Side-chain recognition between a minibinder and a DUF1499 protein

The starting design was a helical minibinder of 76 residues, set against a DUF1499 domain-containing protein from a Pseudomonadota bacterium. All structures and binding effects described here were calculated, and none was measured.

Target sequence: MTRIPPLVTHTIRPNYVCSQKDTSRFHYIDPLPCGEVPELTFARVRTELLQMPRTVILEATDEYLHVLCRSLIFRFPDDLKCLLCEREGVIHVGSSSRYGFYDLGVNRRRVDKLRRRLQAS

Starting binder sequence: QSLKERMEKAKKEMEANGEFEKEELSPEEKALFESLFNKALSQADEMEQFEEAKNFDPKQFIRNLIAEAKEDVADQ

Predicted structure:
């Protein structure tokens, strides 16, 4: 794949975070580090997400992951997408709610939980 | 009554009837719950404009926030 797909649709709603560079400062979140063995780290991202409650994989390749997630607060699903970018040495992430206006920080906290889990190896 | 007023009333009623004591929240869980509740209050007018607000149950929403706070703290 020679073009990086957008991980979220950009809106003014405070219901998503994204690590891609065209993301506003308000919605920005740091990407995940891909470590010395990027493929292994990306496989760990998949494993850690599946251990988190209420997640379902919609699509998974060696470089891309799309899962549906739900918080205990809201009935509608959130989309979490991860993209391995070996050239940049990171795993880009985007986590966004499908509906509503304000996610109460659910999407940011989800990415922060994933980051902590990857670090706790 | 606005959504904000209904949320505030529900919280006061649950505090008064001991429902928060039944949850046995740690100081960290309580702090996270309060943060989530205050964030929801600050956006209540915008939240009221969405279809979900038509069937909003303030006490159940508060219980969901408590559950989220417990899960988040446990994941730390």
């Amino acid at each position: 794949m020679t073009r990086i797909p957008p991980l979220v649709t950009h809106t003014i709603r405070p219901n998503y975070v994204c690590s891609q560079k065209d993301t506003s400062r308000f919605h920005y979140i740091d990407p995940l580090p891909c470590g010395e063995v990027p493929e292994l780290t990306f496989a760990r991202v998949r494993t850690e997400l599946l251990q988190m409650p209420r997640t379902v994989i919609l699509e998974a390749t060696d470089e891309y992951l799309h899962v549906l997630c739900r918080s205990l607060i809201f009935r509608f699903p959130d989309d979490l997408k991860c993209l391995l970018c070996e050239r940049e040495g990171v795993i880009h992430v985007g986590s966004s709610s499908r509906y509503g206006f304000y996610d109460l920080g659910v999407n940011r906290r989800r990415v922060d939980k994933l980051r902590r889990r990857l670090q706790a190896s | 009554q606005s959504l904000k007023e209904r949320m505030e009333k529900a919280k006061k009623e649950m505090e008064a009837n001991g429902e928060f004591e039944k949850e046995e929240l740690s100081p960290e869980e309580k702090a996270l719950f309060e943060s989530l509740f205050n964030k929801a209050l600050s956006q209540a007018d915008e939240m009221e404009q969405f279809e979900e607000a038509k069937n909003f149950d303030p006490k159940q929403f508060i219980r969901n926030l408590i559950a989220e706070a417990k899960e988040d703290v446990a994941d730390q």

The binder met the target mainly through its third and fourth helices. Helix 3 and the following loop lay along the target's Phe101, Tyr102 and Leu104, with binder Phe50 also reaching target Arg13. Helix 4 covered the loop bearing the target's Leu72 and Ile73. Its acidic residues, Glu68, Glu71, Asp72 and Asp75, formed salt bridges with the target's Arg54 and with a basic stretch comprising Arg109, Lys113, Arg116 and Arg117. Each design was made by mutating the current lead, initially this starting binder, and was compared with it.

The first design, Q43M/E68Y/D72E, was predicted to stabilize the complex greatly. In helix 3, Met43 kept the glutamine's contact with target Tyr102 and added Phe101. In helix 4, Glu68 had made a salt bridge with target Arg109 and a hydrogen bond to the backbone of target Leu72. Tyr68 gave these up and spread across the target's Ser71, Ile73, Val106 and Arg109. Binder Glu72 remained paired with target Lys113, and binder Asn64 gained a hydrogen bond to the target's Ile73 backbone. Greater burial of nonpolar surface may explain the gain, although no mutation could be credited alone. This design became the current lead.

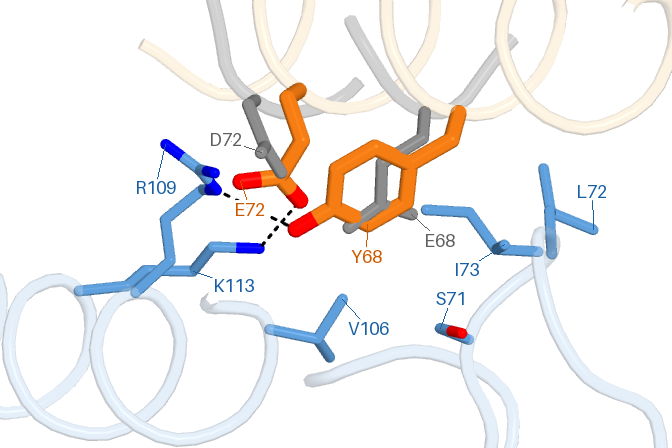
E68Y and D72E beside target Ile73, Val106, Arg109 and Lys113, with old side chains in gray, new ones in orange and target residues in blue. Only one of the repeated predictions is pictured each time, with dashes for its possible hydrogen bonds; the text counts only contacts that most of the models share.

L36N/M43I was predicted to destabilize the complex severely. Position 36 in helix 3 only grazed the target's Ile73 and Leu104, as either leucine or asparagine. Ile43 held target Tyr102 but no longer reached Phe101, and binder Lys39 lost target Leu104. Both new residues are less favorable in a helix than those they replaced, which may have added to the cost.

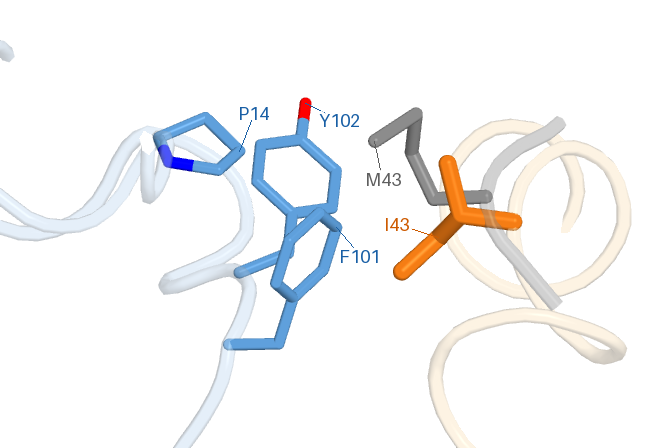
M43I near target Pro14, Phe101 and Tyr102.

A large destabilization was also predicted for A40V/E72A, which could not be placed reliably on the target. Binder Ala40 had lain at the fringe of target Tyr102 and Leu104, while binder Glu72 had touched target Arg109 and paired with Lys113. Alanine cannot form that salt bridge, and a branched valine may have suited helix 3 poorly.

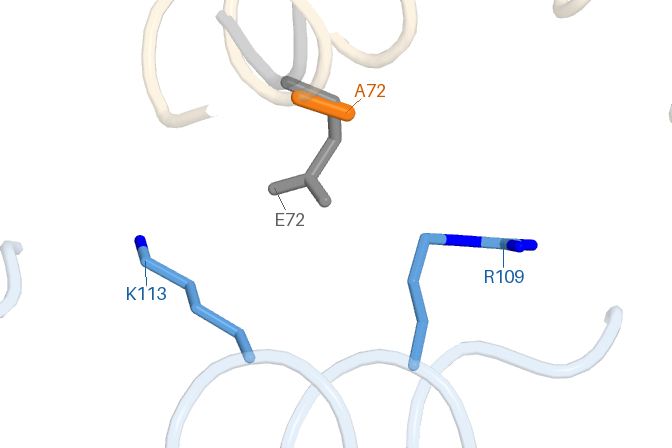
E72A with target Arg109 and Lys113.

With N64D/E72K, the complex was predicted to be far less stable, and no dependable binding mode emerged. Binder Asn64 had hydrogen-bonded to the backbone of target Ile73, and aspartate lacks its amide donor. Lysine at binder position 72 would bring a positive charge toward the target's Arg109 and Lys113, making repulsion a plausible contributor.

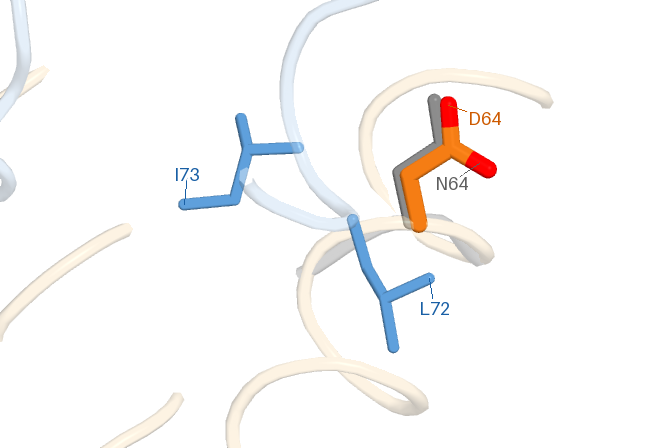
N64D, overlaid on the earlier design's pose, beside target Leu72 and Ile73.

F61Q/E71M/E72Q was predicted to destabilize the complex strongly, leaving its geometry uncertain. In helix 4, Phe61 had rested against the target's Ile73 and Leu104, and the binder's Glu71 and Glu72 had paired with target Arg54 and Lys113, respectively. The mutations put a polar amide at a hydrophobic site and neutralized both acids, so several losses may have combined.

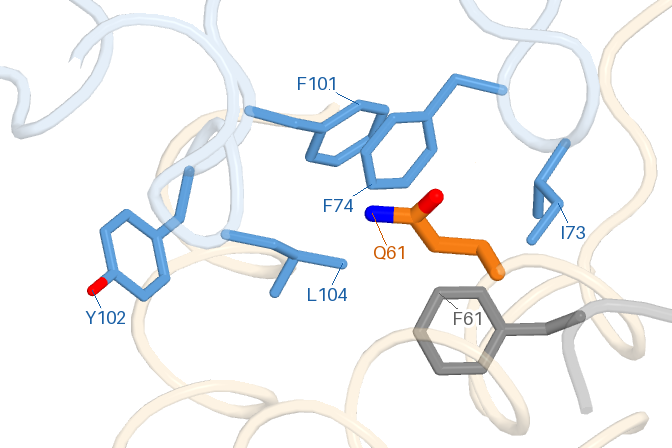
F61Q among target Ile73, Phe74, Phe101, Tyr102 and Leu104.

N17S/L32F was predicted to stabilize the complex. Position 17 in helix 1 had no persistent contact with the target before or after. In helix 3, Phe32 lay against target Arg109, as the leucine had, and an aromatic face may suit a guanidinium group better. Binder Asp75 gained a salt bridge to target Arg116, while binder Lys39 and Glu72 lost contact with target Leu104 and Arg109, respectively. Both mutations were carried forward in the current lead.

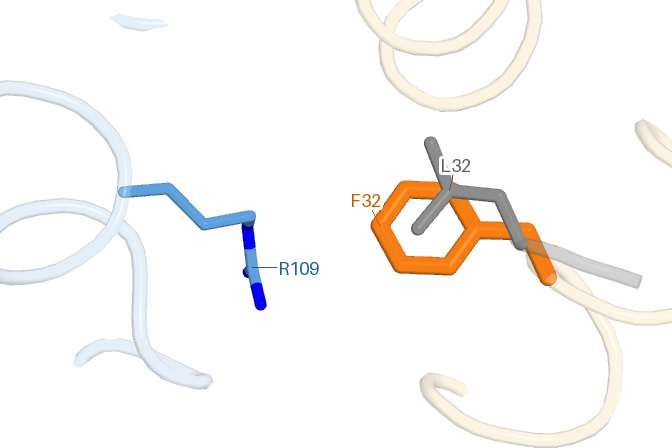
L32F next to target Arg109.

For F61M/Y68L, the prediction was a much less stable complex with no well-defined arrangement. Binder Phe61 had covered target Ile73 and Leu104. Binder Tyr68 had spanned the target's Ser71, Ile73, Val106 and Arg109, and in the current lead it also hydrogen-bonded to that arginine. Leucine offers neither the ring nor the hydroxyl, but the separate effects of the mutations could not be read from this design.

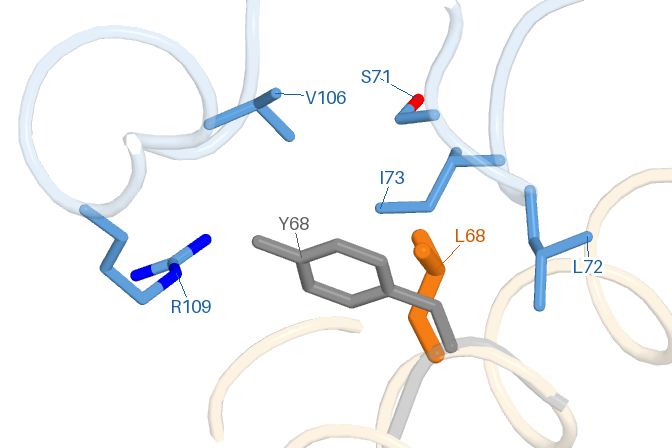
Y68L, superimposed on the earlier design's pose, with target Ser71, Ile73, Val106 and Arg109.

F32L/Y68E, which restored two starting residues, was predicted to destabilize the complex. Binder Leu32 made no lasting contact with the target. Binder Glu68 recovered its salt bridge to target Arg109 and still touched Ile73, but left Ser71 and Val106 uncovered, and binder Asp75 lost its bridge to target Lys113. The restored ion pair apparently did not make up for the aromatic contacts.

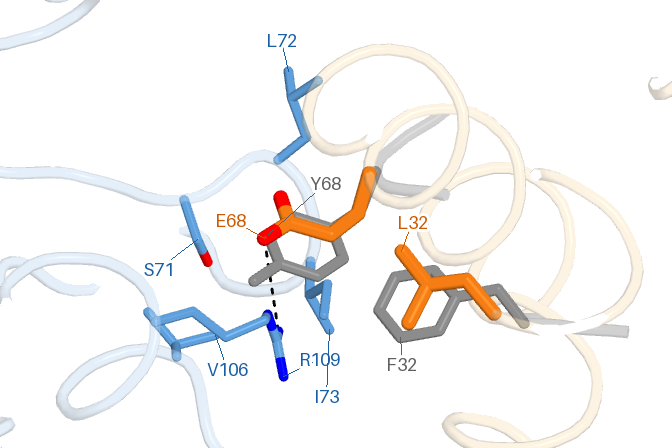
Y68E and F32L around target Ile73, Val106 and Arg109.

L36T/M47L/Y68S was predicted to lower the stability of the complex sharply. In helix 3, Thr36 and Leu47 made firmer contact than their predecessors with target Leu104 and Phe101, respectively, and binder Glu72 gained a salt bridge to target Arg109. Ser68, however, retained only target Ile73 among the tyrosine's partners. Serine has a hydroxyl, but probably too little reach to fill this site.

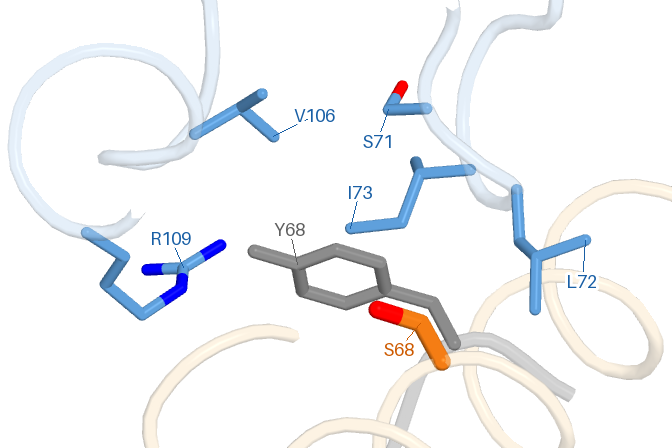
Y68S facing target Ser71, Ile73, Val106 and Arg109.

A67S/Y68H/D75N likewise brought a large predicted destabilization, and the model found no convincing fit. Binder Ala67 had only brushed target Leu72, but binder Asp75 had paired with the target's Lys113, Arg116 and Arg117. Asparagine removed the charge behind those salt bridges, while histidine offered a smaller, more polar ring in place of Tyr68. Either change could have contributed.

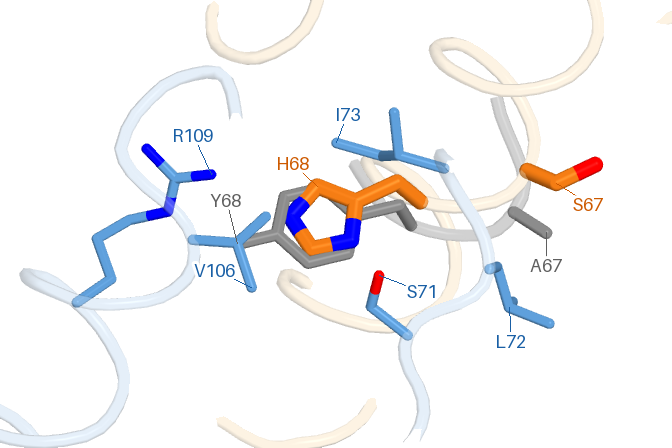
Y68H and A67S near target Ser71, Leu72, Ile73 and Arg109.

The combination K39L/F50D/E71D was predicted to destabilize the complex heavily and gave no trustworthy structure. Binder Lys39 had lain along target Tyr102, and Phe50 in the binder's loop had met target Arg13 and Phe101. Aspartate might pair with that arginine, but could not replace a ring against Phe101. Shortening binder Glu71 may also have strained its salt bridge to target Arg54.

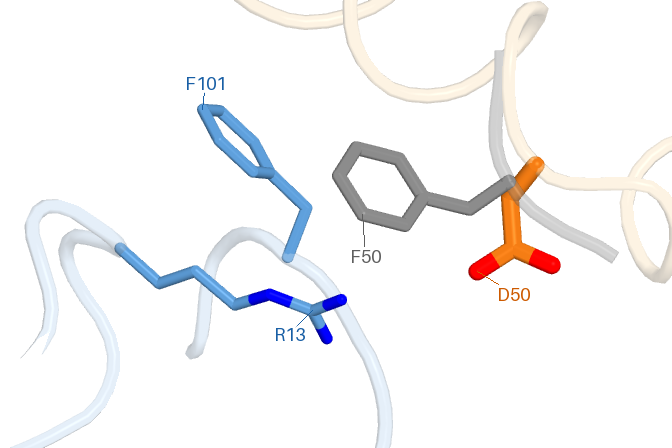
F50D, placed on the earlier design's pose, beside target Arg13 and Phe101.

L36D/Y68I/E71Y was predicted to make the complex much less stable, with the binder's position unresolved. Aspartate put a charge where binder Leu36 had skirted target Leu104 and Arg109. Isoleucine could not reproduce Tyr68's hydrogen bond to target Arg109, and tyrosine at binder position 71 could not keep the salt bridge to target Arg54. Moving the aromatic ring along helix 4 did not appear to compensate.

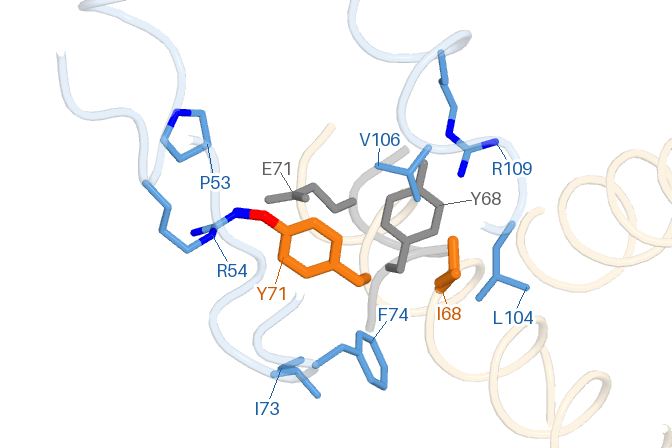
Y68I and E71Y with target Arg54, Ile73, Val106 and Arg109.

A steep predicted loss of complex stability followed N55K/E72K, again without a reliable placement. Asn55, in a binder loop, had no regular partner on the target, whereas binder Glu72 had paired with target Lys113. Charge reversal opposite that lysine was therefore the likelier cause, though an indirect effect of Lys55 could not be excluded.

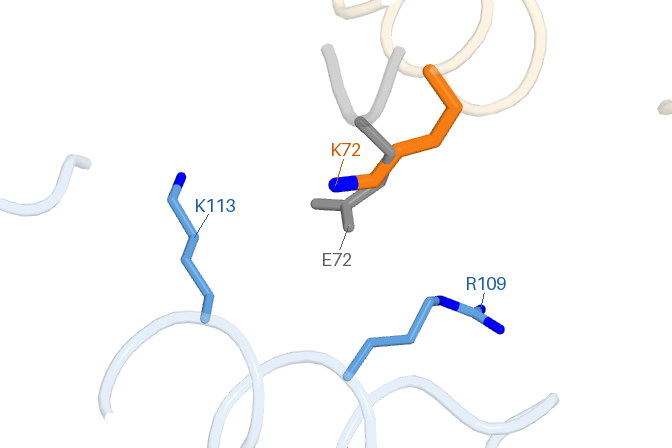
E72K opposite target Arg109 and Lys113.

K39Y/A40Y was predicted to destabilize the complex drastically, and its structure remained in doubt. In helix 3, Lys39 had contacted target Tyr102 and Ala40 had lightly touched target Leu104. Adjacent tyrosines may have crowded this loop or buried an unpaired hydroxyl, but no new contacts were available to test either idea.

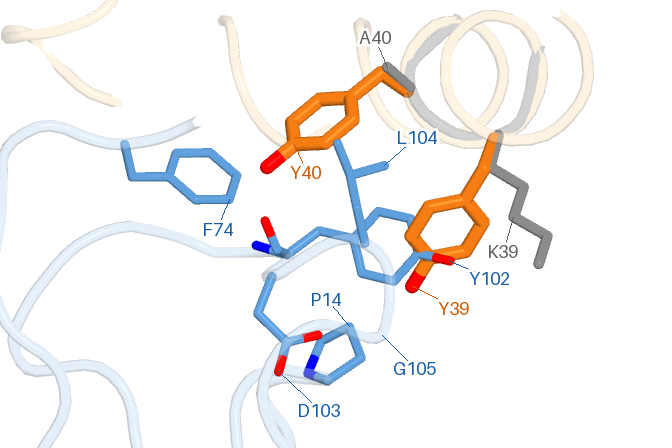
A40Y and K39Y, overlaid on the earlier design's pose, near target Tyr102, Asp103 and Leu104.

M47Q/Q60D was predicted to destabilize the complex. In helix 3, Met47 had been in marginal contact with target Phe101, and Gln47 was similarly loose against Phe101 and Tyr102. In helix 4, Asp60 formed a salt bridge with target Arg75 where the glutamine had lacked a partner. The contacts did not explain the loss, although a polar amide may be a poor neighbor for these rings.

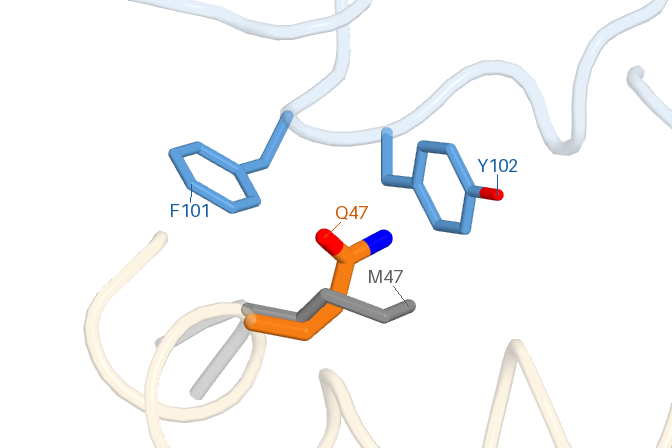
M47Q beside target Phe101 and Tyr102.

With L36K/F61K came a large predicted destabilization of the complex. Binder Lys36 improved on the leucine's faint contact by lying against target Leu104 and hydrogen-bonding to its backbone. Binder Lys61, however, only skimmed target Ile73 and Phe74, where the phenylalanine had covered Ile73 and Leu104. Binder Leu65 also lost target Ile73, and Tyr68 lost its packing with target Ser71 and Arg109. A charge in this hydrophobic patch may have unsettled helix 4.

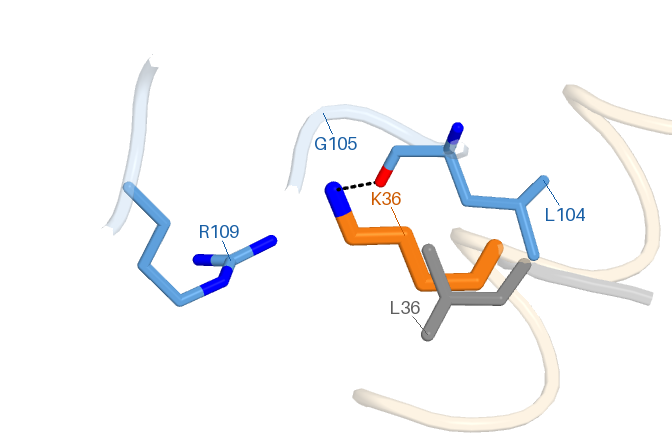
L36K near target Leu104, Gly105 and Arg109.

A40Y/E72K was predicted to weaken the complex greatly and yielded no credible binding mode. Tyrosine replaced the small binder Ala40 at the edge of target Leu104, and lysine replaced the acid that paired with target Lys113. Since E72K had already accompanied large losses with other mutations, this design said little about position 40 itself.

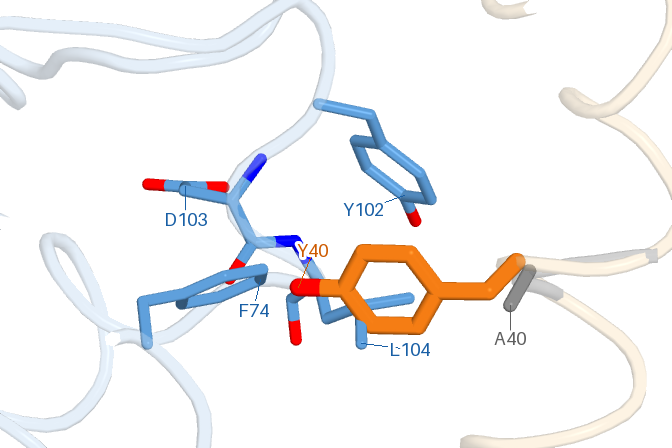
A40Y, superimposed on the earlier design's pose, with target Phe74, Tyr102 and Leu104.

M43L/N55D/Y68W was predicted to destabilize the complex by a wide margin. Binder Leu43 kept target Tyr102 but lost Phe101, and binder position 55 stayed clear of the target. Trp68 covered the target's Ile73, Val106 and Arg109 and added Leu104, but lost the tyrosine's contact with Ser71 and its hydrogen bond to Arg109. The larger ring may have lacked the right geometry for this site.

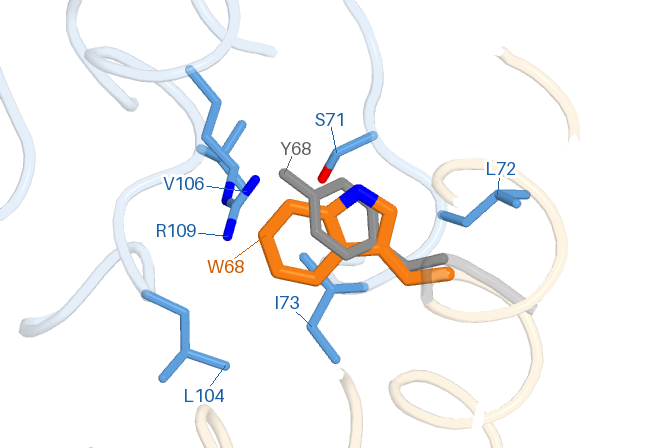
Y68W among target Ser71, Ile73, Leu104, Val106 and Arg109.

A40F/F61M was predicted to stabilize the complex. Binder Phe40 settled against target Leu104, which alanine had scarcely reached, while binder Met61 left Leu104, kept target Ile73 and added Phe74. Binder Lys39 gained target Leu104 and Met47 gained target Tyr102. Met43 lost target Phe101, Asp75 lost its bridge to target Arg116, and Tyr68 lost its packing with target Arg109 while keeping the hydrogen bond. The flexible methionine may have made room for the new ring, but neither mutation was tested alone. Its presence here also suggested that Y68L had contributed to the loss seen with F61M/Y68L. This design became the current lead.

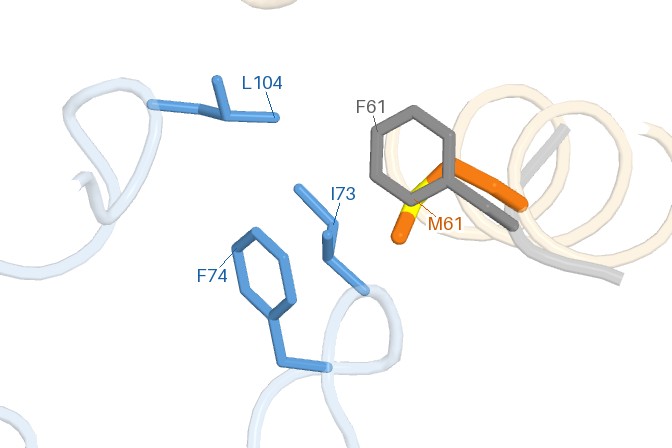
F61M beside target Ile73, Phe74 and Leu104.

That design was the best overall. It carried N17S/L32F/A40F/Q43M/F61M/E68Y/D72E and was predicted, with a confidently modelled interface, to form a far more stable complex than the starting binder.

Final binder sequence: QSLKERMEKAKKEMEASGEFEKEELSPEEKAFFESLFNKFLSMADEMEQFEEAKNFDPKQMIRNLIAYAKEEVADQ

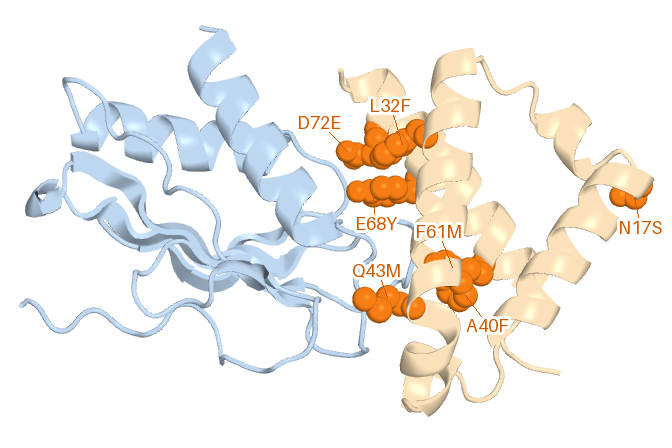
The whole final complex, with the target in pale blue, the binder in pale orange and side chains that differ from the start as orange spheres.

For this target, the predictions favored nonpolar coverage of the loops bearing Ile73, Phe74, Phe101, Tyr102 and Leu104. The binder supplied it through Phe40, Met43, Met47, Phe50, Met61 and Leu65, aided by the aliphatic stem of Lys39. Backbone hydrogen bonds ran from binder Asn64 to target Ile73 and from binder Glu52 to target Phe101. Tyrosine was preferred at binder position 68, where it covered target Ile73 and Val106 and hydrogen-bonded to Arg109, with binder Phe32 also against that arginine. Along the rest of helix 4, the favored residues were acids: Glu71 for target Arg54, Glu72 for target Lys113, and Asp75 for target Lys113 and Arg117.

The predictions disfavored designs that replaced the binder's Tyr68 or Met43, neutralized or reversed those acids, or put polar or charged residues at binder positions 36, 47, 50 or 61. Position 40 accepted phenylalanine alongside Met61, whereas designs with valine or tyrosine there fared poorly. Because every design combined mutations, these preferences are inferences from the whole series.